# Antibody mutations against a Luteibacter DUF2188 protein

The target is a DUF2188 domain-containing protein from an unclassified Luteibacter.

Target sequence: MTAVTIYVARPSTARGLWRMTTNGRAEQFHATEGEAMKAATWLARFLEDAGEEVVVKMEAADGHWEIMRS

Starting antibody Fv, with heavy (HC) and light (LC) chains each numbered sequentially: VH: DVQLQESGPGLVKPSQSLSLTCSVTGYSISSDGLWNWIRQFPGNKLEWMGYIYYDGLIAYNPSLKNRVSITRDTSKNQFFLKLNSVTAEDTARYYCTRRYRGVPYWGQGTLVTVSA VL: DIVMTQSQKFMSTSVGDRVSITCKASQNVDNLLAWYQQKPGQSPKLLIYSASKRHTGVPDRFTGSGSGTDFTLTINNMKSEDLADYFCQQLSPYSSTFGAGTKLELK

Folding the sequences together gives this model.
Amino acid sequence: MTAVTIYVARPSTARGLWRMTTNGRAEQFHATEGEAMKAATWLARFLEDAGEEVVVKMEAADGHWEIMRS
Amino acid sequence: DVQLQESGPGLVKPSQSLSLTCSVTGYSISSDGLWNWIRQFPGNKLEWMGYIYYDGLIAYNPSLKNRVSITRDTSKNQFFLKLNSVTAEDTARYYCTRRYRGVPYWGQGTLVTVSA
Amino acid sequence: DIVMTQSQKFMSTSVGDRVSITCKASQNVDNLLAWYQQKPGQSPKLLIYSASKRHTGVPDRFTGSGSGTDFTLTINNMKSEDLADYFCQQLSPYSSTFGAGTKLELK
């Protein structure tokens, strides 16, 4: 059983929103990095309580994925 | 270990409200976990009614058409179900449950009959 | 809302058989699928969570498989104590739904 990964991605355009997604779920949009990370952290804990193993990754300014929760 | 016990009236008249209490021992409802109400109809169909998460966030089954409310009293370590405008179709065994890290703990369930 | 369909309401089987109970979701639910066993007069008992993870104490003859929309609970080497109702449940942050159940009976 593989872990569920939650991705927090930087806006794709100058007026874009931060994006939070998991495989197979609808993407969520947030105005700030902080709001996106708060939503990702909440979802991670929810999925852990539901029985999943979860990893949260955030897109850094240089484009690499940083593990924020495991 | 965590134990959950449902309590409340076993008989409710149509058009009235059904109110149930889940009394929890062995674990704090505000520390962790999903605290759910689930009912089982005659014929064994199960229906999730809603939860209150440990942080106080609430979600409801949209099919209950805003008839349901879930609240809690963390000082008594209890959470509550209220179902308004009941009909005979609301006759069921009502369970409170806790889910934490995939593992549910179920109460014994309490039968509620809606009859004139 | 996500509909969970268990197409077989009843299944007749014999001790020693391999039994497969199916559950289909109306939309993708990833691996967020649980299986329960229920015997008369008892609360539902968790067998499988996260589609394929066996709960502690559940015999290894119970196997969960599938992801996305199509899920199967398999009982290898069926025993008389396995006669029960079996339910699937999808879990999401916004709602949860159960299948209608499958009753396993002896031939």

Every structure and binding outcome here is a computer prediction, and none has been measured.

## Loop positions near target R45, D49 and R25

HC S31, in CDR-H1, hydrogen-bonds to target R45 through its backbone. Is HC S31A expected to raise or lower affinity? Neither, so the starting design remains the baseline. Alanine keeps the bond, which suggests that the serine hydroxyl contributes little.

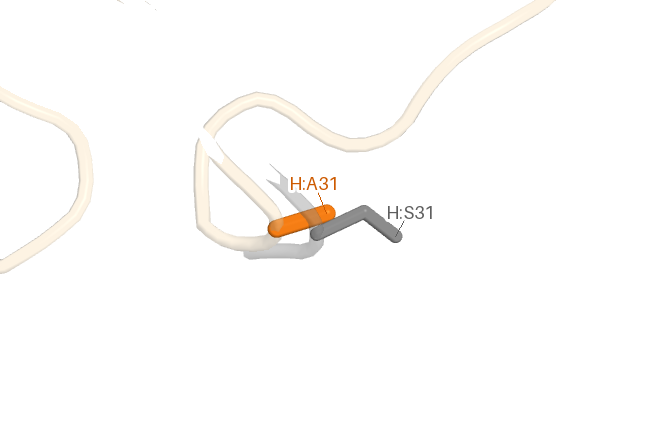
HC S31A is shown with no target residue near enough to draw; close-ups color the old side chain gray, the new one orange and target residues blue. Dashes in these pictures mark polar contacts in a single prediction; a bond that most other predictions lack is treated as absent in the text.

HC S31E puts an acid at the same backbone contact. True or false: this candidate is predicted to outperform the baseline. False, the two roughly tie. Glutamate keeps the bond to target R45 but adds no salt bridge, so the side chain here probably matters little.

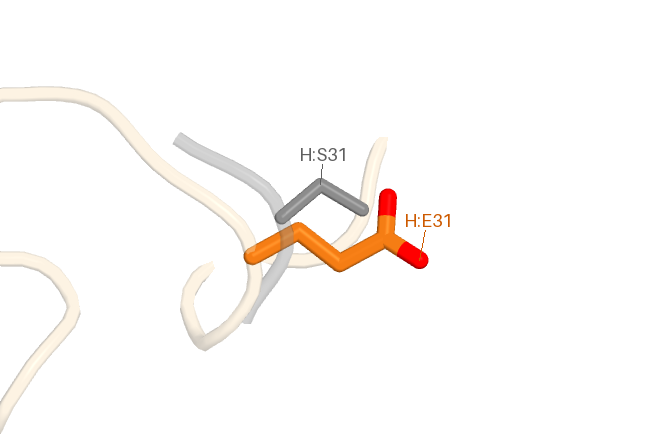
HC S31E is shown with no target residue close enough to appear.

HC R101, in CDR-H3, forms a backbone-to-backbone hydrogen bond with target D49. Does HC R101G improve predicted recognition of the target? No, recognition worsens, and the candidate cannot be placed reliably on the target. Even a backbone contact may depend on its side chain: glycine could loosen the loop, and it removes a positive charge near an acidic patch.

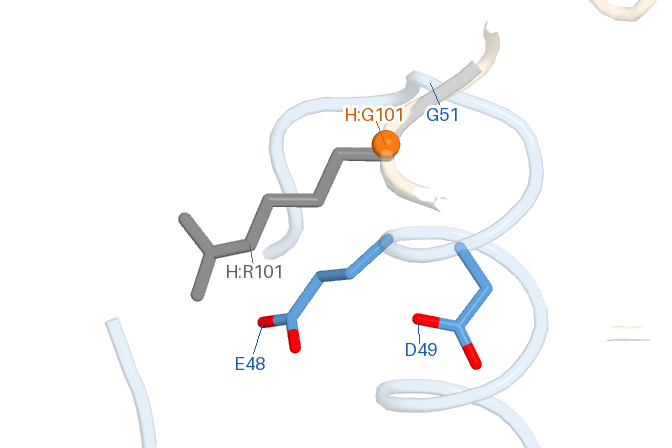
HC R101G is shown with target E48, D49 and G51.

LC D30, in CDR-L1, forms a salt bridge with target R25. Would LC D30L be a predicted gain or loss for binding? Neither, and the baseline stands. Leucine rests against R25 instead, so nonpolar contact with the long arginine side chain may make up for the lost charge pair.

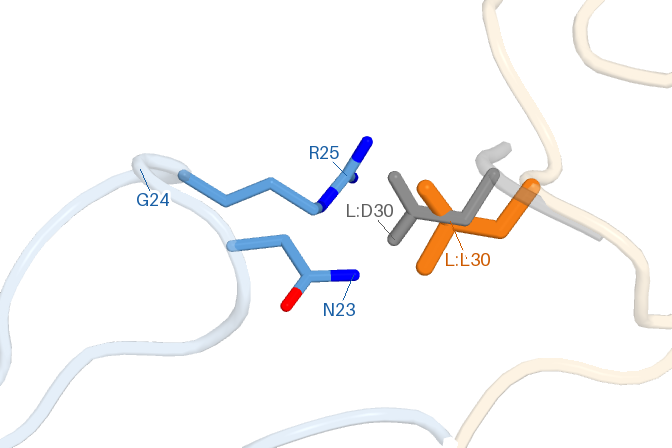
LC D30L is shown with target N23, G24 and R25.

HC D32, in CDR-H1, forms a salt bridge with target R45. Would HC D32G be worth keeping? Yes, predicted binding improves, and this becomes the baseline. Glycine only grazes R45, and HC Y53 loses its hydrogen bond to that residue's backbone, but HC R99 now lies against target A50. Removing the aspartate may let the loops settle differently, or ease repulsion from the target's acidic residues.

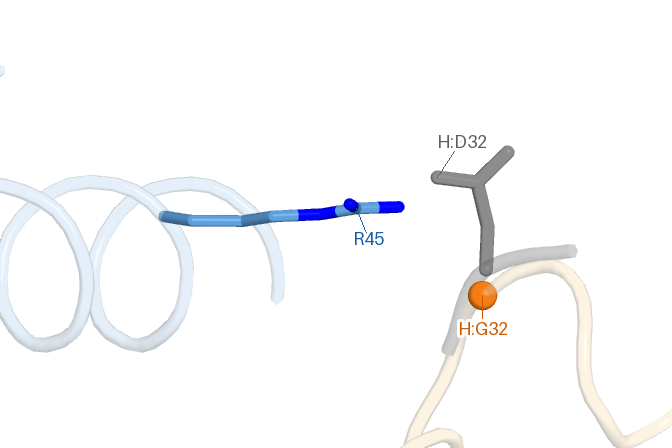
HC D32G is shown with target R45.

## The target helix and the loop beyond it

HC Y53, in CDR-H2, lies against target W42, F46 and D49, hydrogen-bonding to D49 and the F46 backbone. HC R99 contacts target A50, LC D30 sits near the like-charged target E52, and LC L32 contacts target G51 and E52. Should we expect HC Y53E + HC R99I + LC D30K + LC L32K to boost binding? No, expect a steep decline, with no dependable bound arrangement. Replacing an aromatic ring with an acid beside D49 is a plausible cause, though the mutations cannot be judged separately.

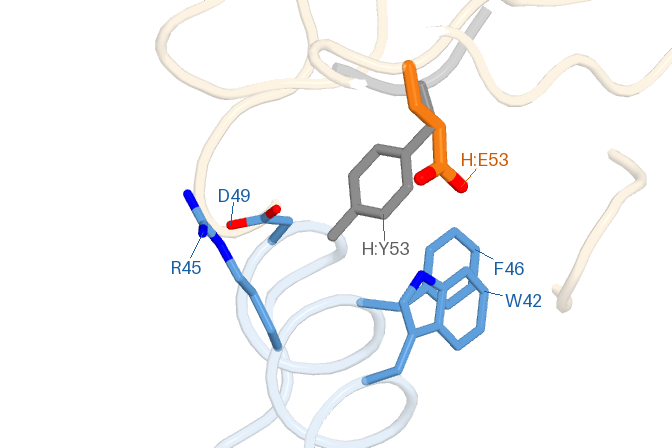
HC Y53E is overlaid on the baseline's pose, with target W42, R45, F46 and D49.

In CDR-H3, HC Y100 rests against target D49 and HC G102 bonds to it backbone to backbone. LC N31 brushes target E52, while LC S92 has no steady contact. Is HC Y100R + HC G102A + LC N31S + LC S92N expected to raise or lower affinity? It is expected to raise it, and all four mutations join the baseline.

HC R100 only brushes D49, HC A102 keeps the backbone bond, LC S31 hydrogen-bonds to E52, and LC N92 grazes target F46. Further hydrogen bonds link HC Y53 to the target R45 backbone, HC R99 to the target A50 backbone, and the HC R101 backbone to D49. Added positive charge and a stiffer CDR-H3 may suit this acidic surface, but no single mutation can take the credit.

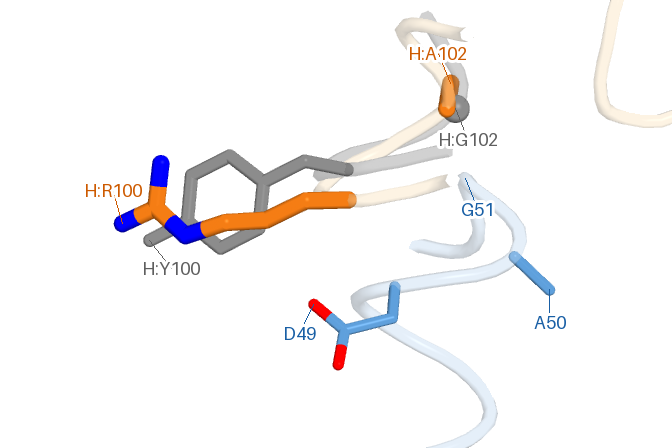
HC G102A and HC Y100R are shown with target D49, A50 and G51.

HC G32 grazes target R45, HC Y51 and Y53 both meet target F46, and LC L91 contacts target F46 and A50. True or false: HC G32L + HC Y51R + HC Y53V + LC L91E is predicted to outperform the baseline. False, it falls far short, and its placement on the target is uncertain. The set brings charges to the nonpolar surroundings of F46 and removes the Y53 ring and hydroxyl, any of which could be costly.

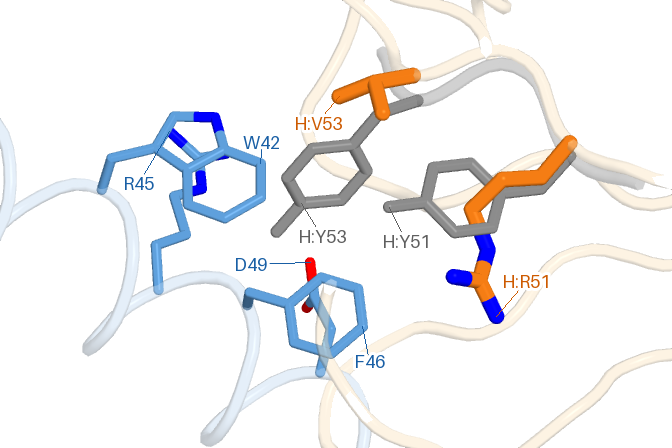
HC Y53V and HC Y51R are overlaid on the baseline's pose, with target W42, R45, F46 and D49.

HC R100 makes only glancing contact with target D49. Does HC R100D improve predicted recognition? No, recognition worsens sharply. The new aspartate sits close to D49, and the HC R101 backbone loses one of its bonds to that residue. Repulsion between the acids is the likely reason, so charge can matter even where contact is slight.

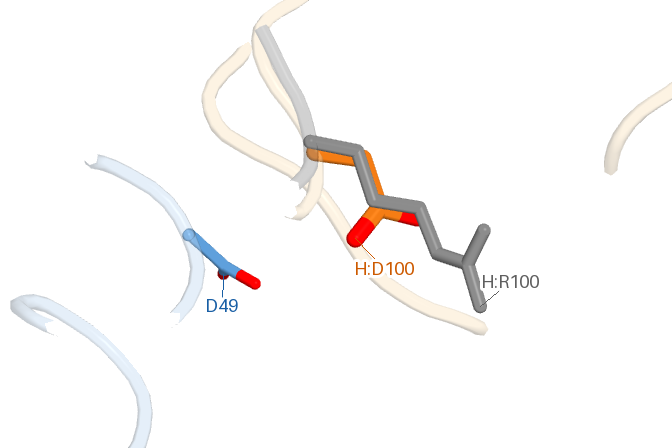
HC R100D is shown with target D49.

HC R99 lies against target A50 and hydrogen-bonds to its backbone. Would HC R99N be a predicted gain or loss? A loss. Asparagine gives up both contacts and merely skims target D49, although the LC L32 backbone gains a bond to target E52. The shorter, neutral side chain probably cannot reach A50 as arginine does.

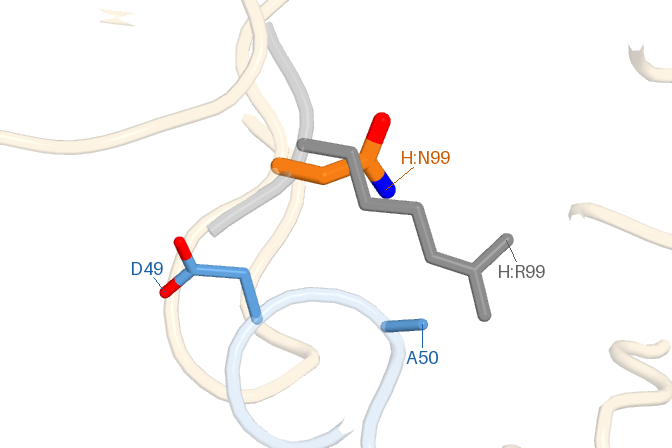
HC R99N is shown with target D49 and A50.

HC Y51 contacts target F46, and HC Y53 hydrogen-bonds to target D49 and the backbones of target R45 and F46. HC Y54 lies along R45 and bonds to it, while LC S50 bonds to target E52. Would HC Y51F + HC Y53F + HC Y54N + LC S50A be worth keeping? No, predicted binding declines steeply, and no trustworthy complex emerges. Each mutation removes a hydroxyl, so lost hydrogen bonds are a reasonable explanation, though the blame cannot be divided.

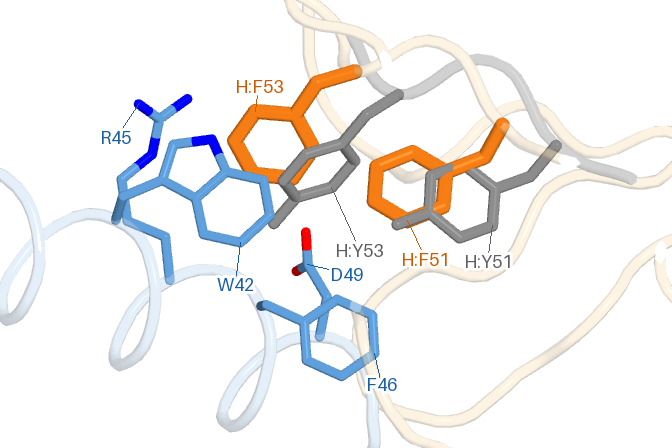
HC Y53F and HC Y51F are shown with target W42, R45, F46 and D49.

HC G33 skims target D49, HC R99 bonds to target A50, HC R101 bonds to D49 through its backbone, and LC L91 contacts target F46 and A50. Should we expect HC G33S + HC R99Q + HC R101H + LC L91V to boost binding? No, expect a large decline, with the binding position left unresolved. Losing both arginines may be responsible, since replacing either alone was unfavorable, but the other mutations could contribute.

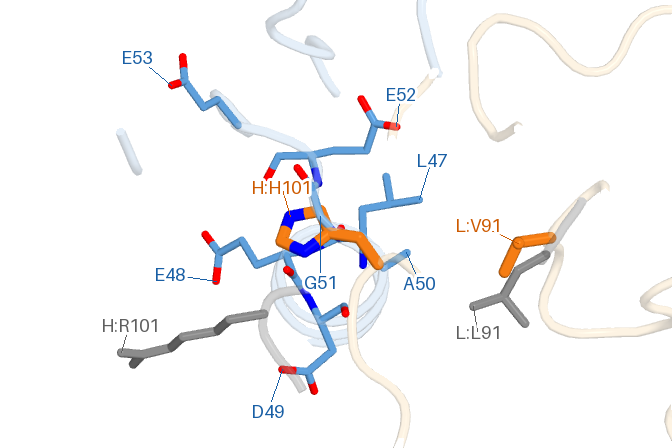
HC R101H and LC L91V are overlaid on the baseline's pose, with target L47, E48, D49, A50, G51, E52 and E53.

HC R99W puts a broad aromatic ring where arginine contacts and hydrogen-bonds to target A50. Is it expected to raise or lower affinity? It is expected to lower it greatly. Tryptophan still touches A50 but makes no hydrogen bond there. LC K53 gains a bond to the target G51 backbone, yet HC S31 and Y54 lose contacts with target R45, and HC Y53 loses its packing against target F46. Together with the asparagine result, this suggests a need for arginine's slender reach and positive, hydrogen-bonding tip.

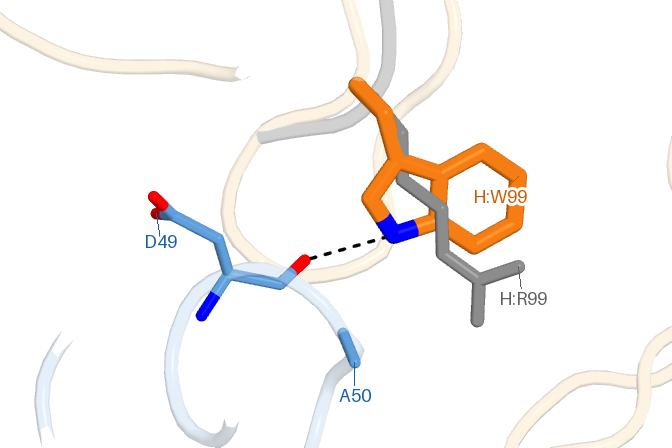
HC R99W is shown with target D49 and A50.

HC G33, in CDR-H1, has only faint contact with target D49. True or false: HC G33Y is predicted to outperform the baseline. False, it does far worse and cannot be positioned with confidence. There are no reliable contacts to explain this, but tyrosine may be too large for the space or may distort the loop.

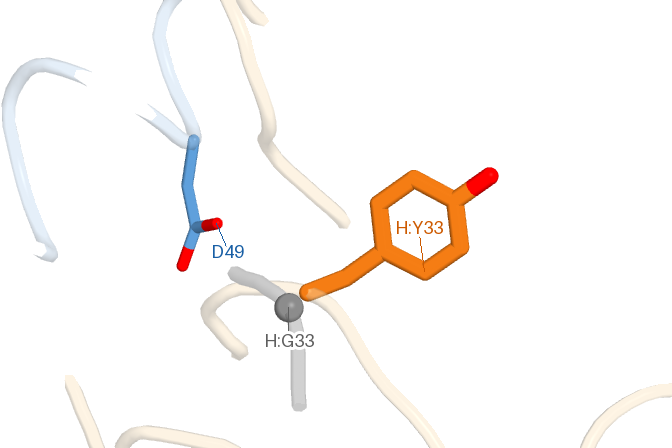
HC G33Y is shown with target D49.

HC Y54, in CDR-H2, lies along target R45 and hydrogen-bonds to it. Does HC Y54Q improve predicted recognition? No, recognition worsens. Glutamine only brushes R45 and target D49. The bonds from HC S31 to R45 and from HC R99 to target A50 also disappear, as does the packing of HC Y53 against target F46. The flat ring probably supports the arginine and steadies neighboring contacts in a way that a flexible amide cannot.

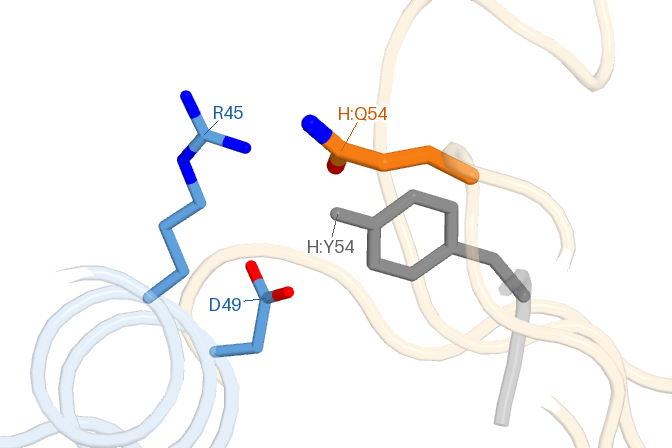
HC Y54Q is shown with target R45 and D49.

## Nonpolar contacts around target F46 and L47

LC L32, in CDR-L1, rests against target L47 and E52. Would LC L32V be a predicted gain or loss? A gain, and it joins the baseline. Valine keeps only the E52 contact, and HC S31 loses its bond to target R45, but LC P93 now reaches target L43. The smaller side chain may let the light chain sit more snugly against the helix.

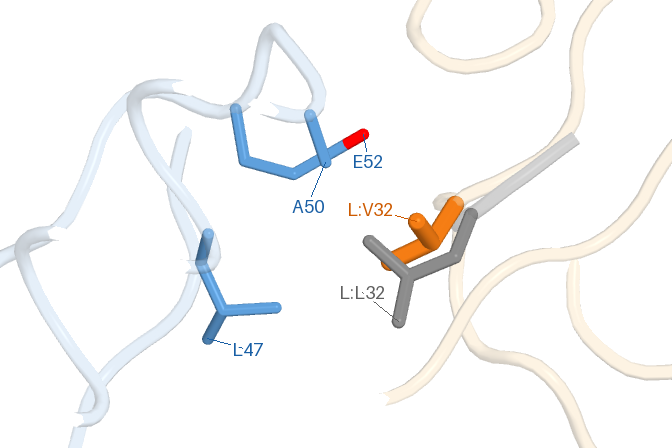
LC L32V is shown with target L47, A50 and E52.

HC L34, Y51 and Y53 all contact target F46, with Y53 also hydrogen-bonding to the helix, and HC A102 bonds to the target D49 backbone. Would HC L34I + HC Y51F + HC Y53F + HC A102V be worth keeping? No, predicted binding falls sharply. HC I34, F51 and F53 all still touch F46, and HC V102 keeps the backbone bond. However, the hydrogen bonds at HC 53 vanish, and LC L91 loses contact with F46 and target A50. Nonpolar contact apparently does not compensate, although no mutation is isolated here.

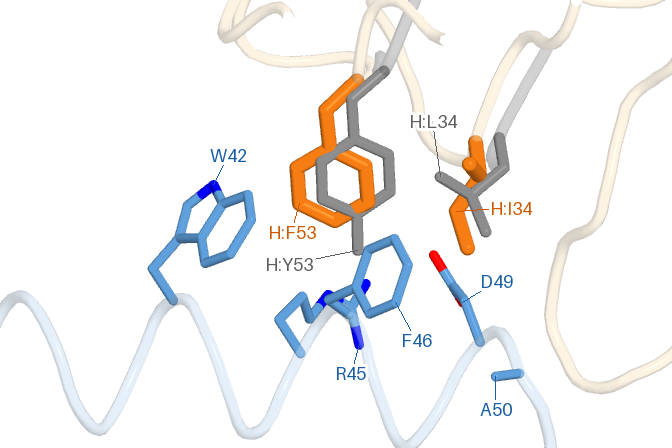
HC Y53F and HC L34I are shown with target W42, R45, F46, D49 and A50.

## What the target wants from a binder

The best design carries HC D32G + HC Y100R + HC G102A + LC N31S + LC L32V + LC S92N. It is predicted to bind far better than the starting antibody, with a confidently modelled interface.

Its sequence is: VH: DVQLQESGPGLVKPSQSLSLTCSVTGYSISSGGLWNWIRQFPGNKLEWMGYIYYDGLIAYNPSLKNRVSITRDTSKNQFFLKLNSVTAEDTARYYCTRRRRAVPYWGQGTLVTVSA VL: DIVMTQSQKFMSTSVGDRVSITCKASQNVDSVLAWYQQKPGQSPKLLIYSASKRHTGVPDRFTGSGSGTDFTLTINNMKSEDLADYFCQQLNPYSSTFGAGTKLELK

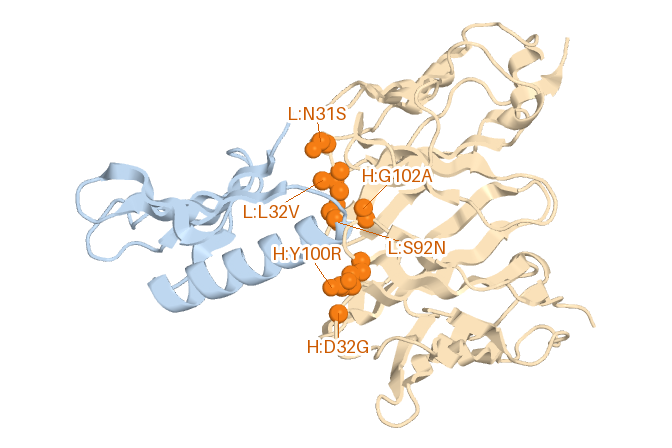
The whole final complex is shown with the target pale blue, the binder pale orange and side chains that differ from the start as orange spheres.

The predictions favor aromatic and nonpolar side chains around target W42, L43 and F46, supplied by HC L34, Y51, Y53 and L57 and LC L91 and P93. Tyrosine suits HC 54, where it meets target R45. It also appears to suit HC 53, whose hydroxyl can bond to the helix, although that position was only changed alongside others.

Near target D49 and A50, the predictions favor arginine at HC 99 and 101, arginine over aspartate at HC 100, and intact CDR-H3 backbone bonds. Small side chains fare well at HC 32 and 33, and valine beats leucine at LC 32. Serines at LC 31 and 50 supply hydrogen bonds to target E52. HC 31 and LC 30 tolerate the substitutions tried, and neither starting salt bridge, to target R45 or R25, appears essential.

The predictions argue against placing an acid beside target D49, adding bulk at HC 33, replacing the CDR-H3 arginines, or stripping the CDR-H2 tyrosines of their rings or hydroxyls.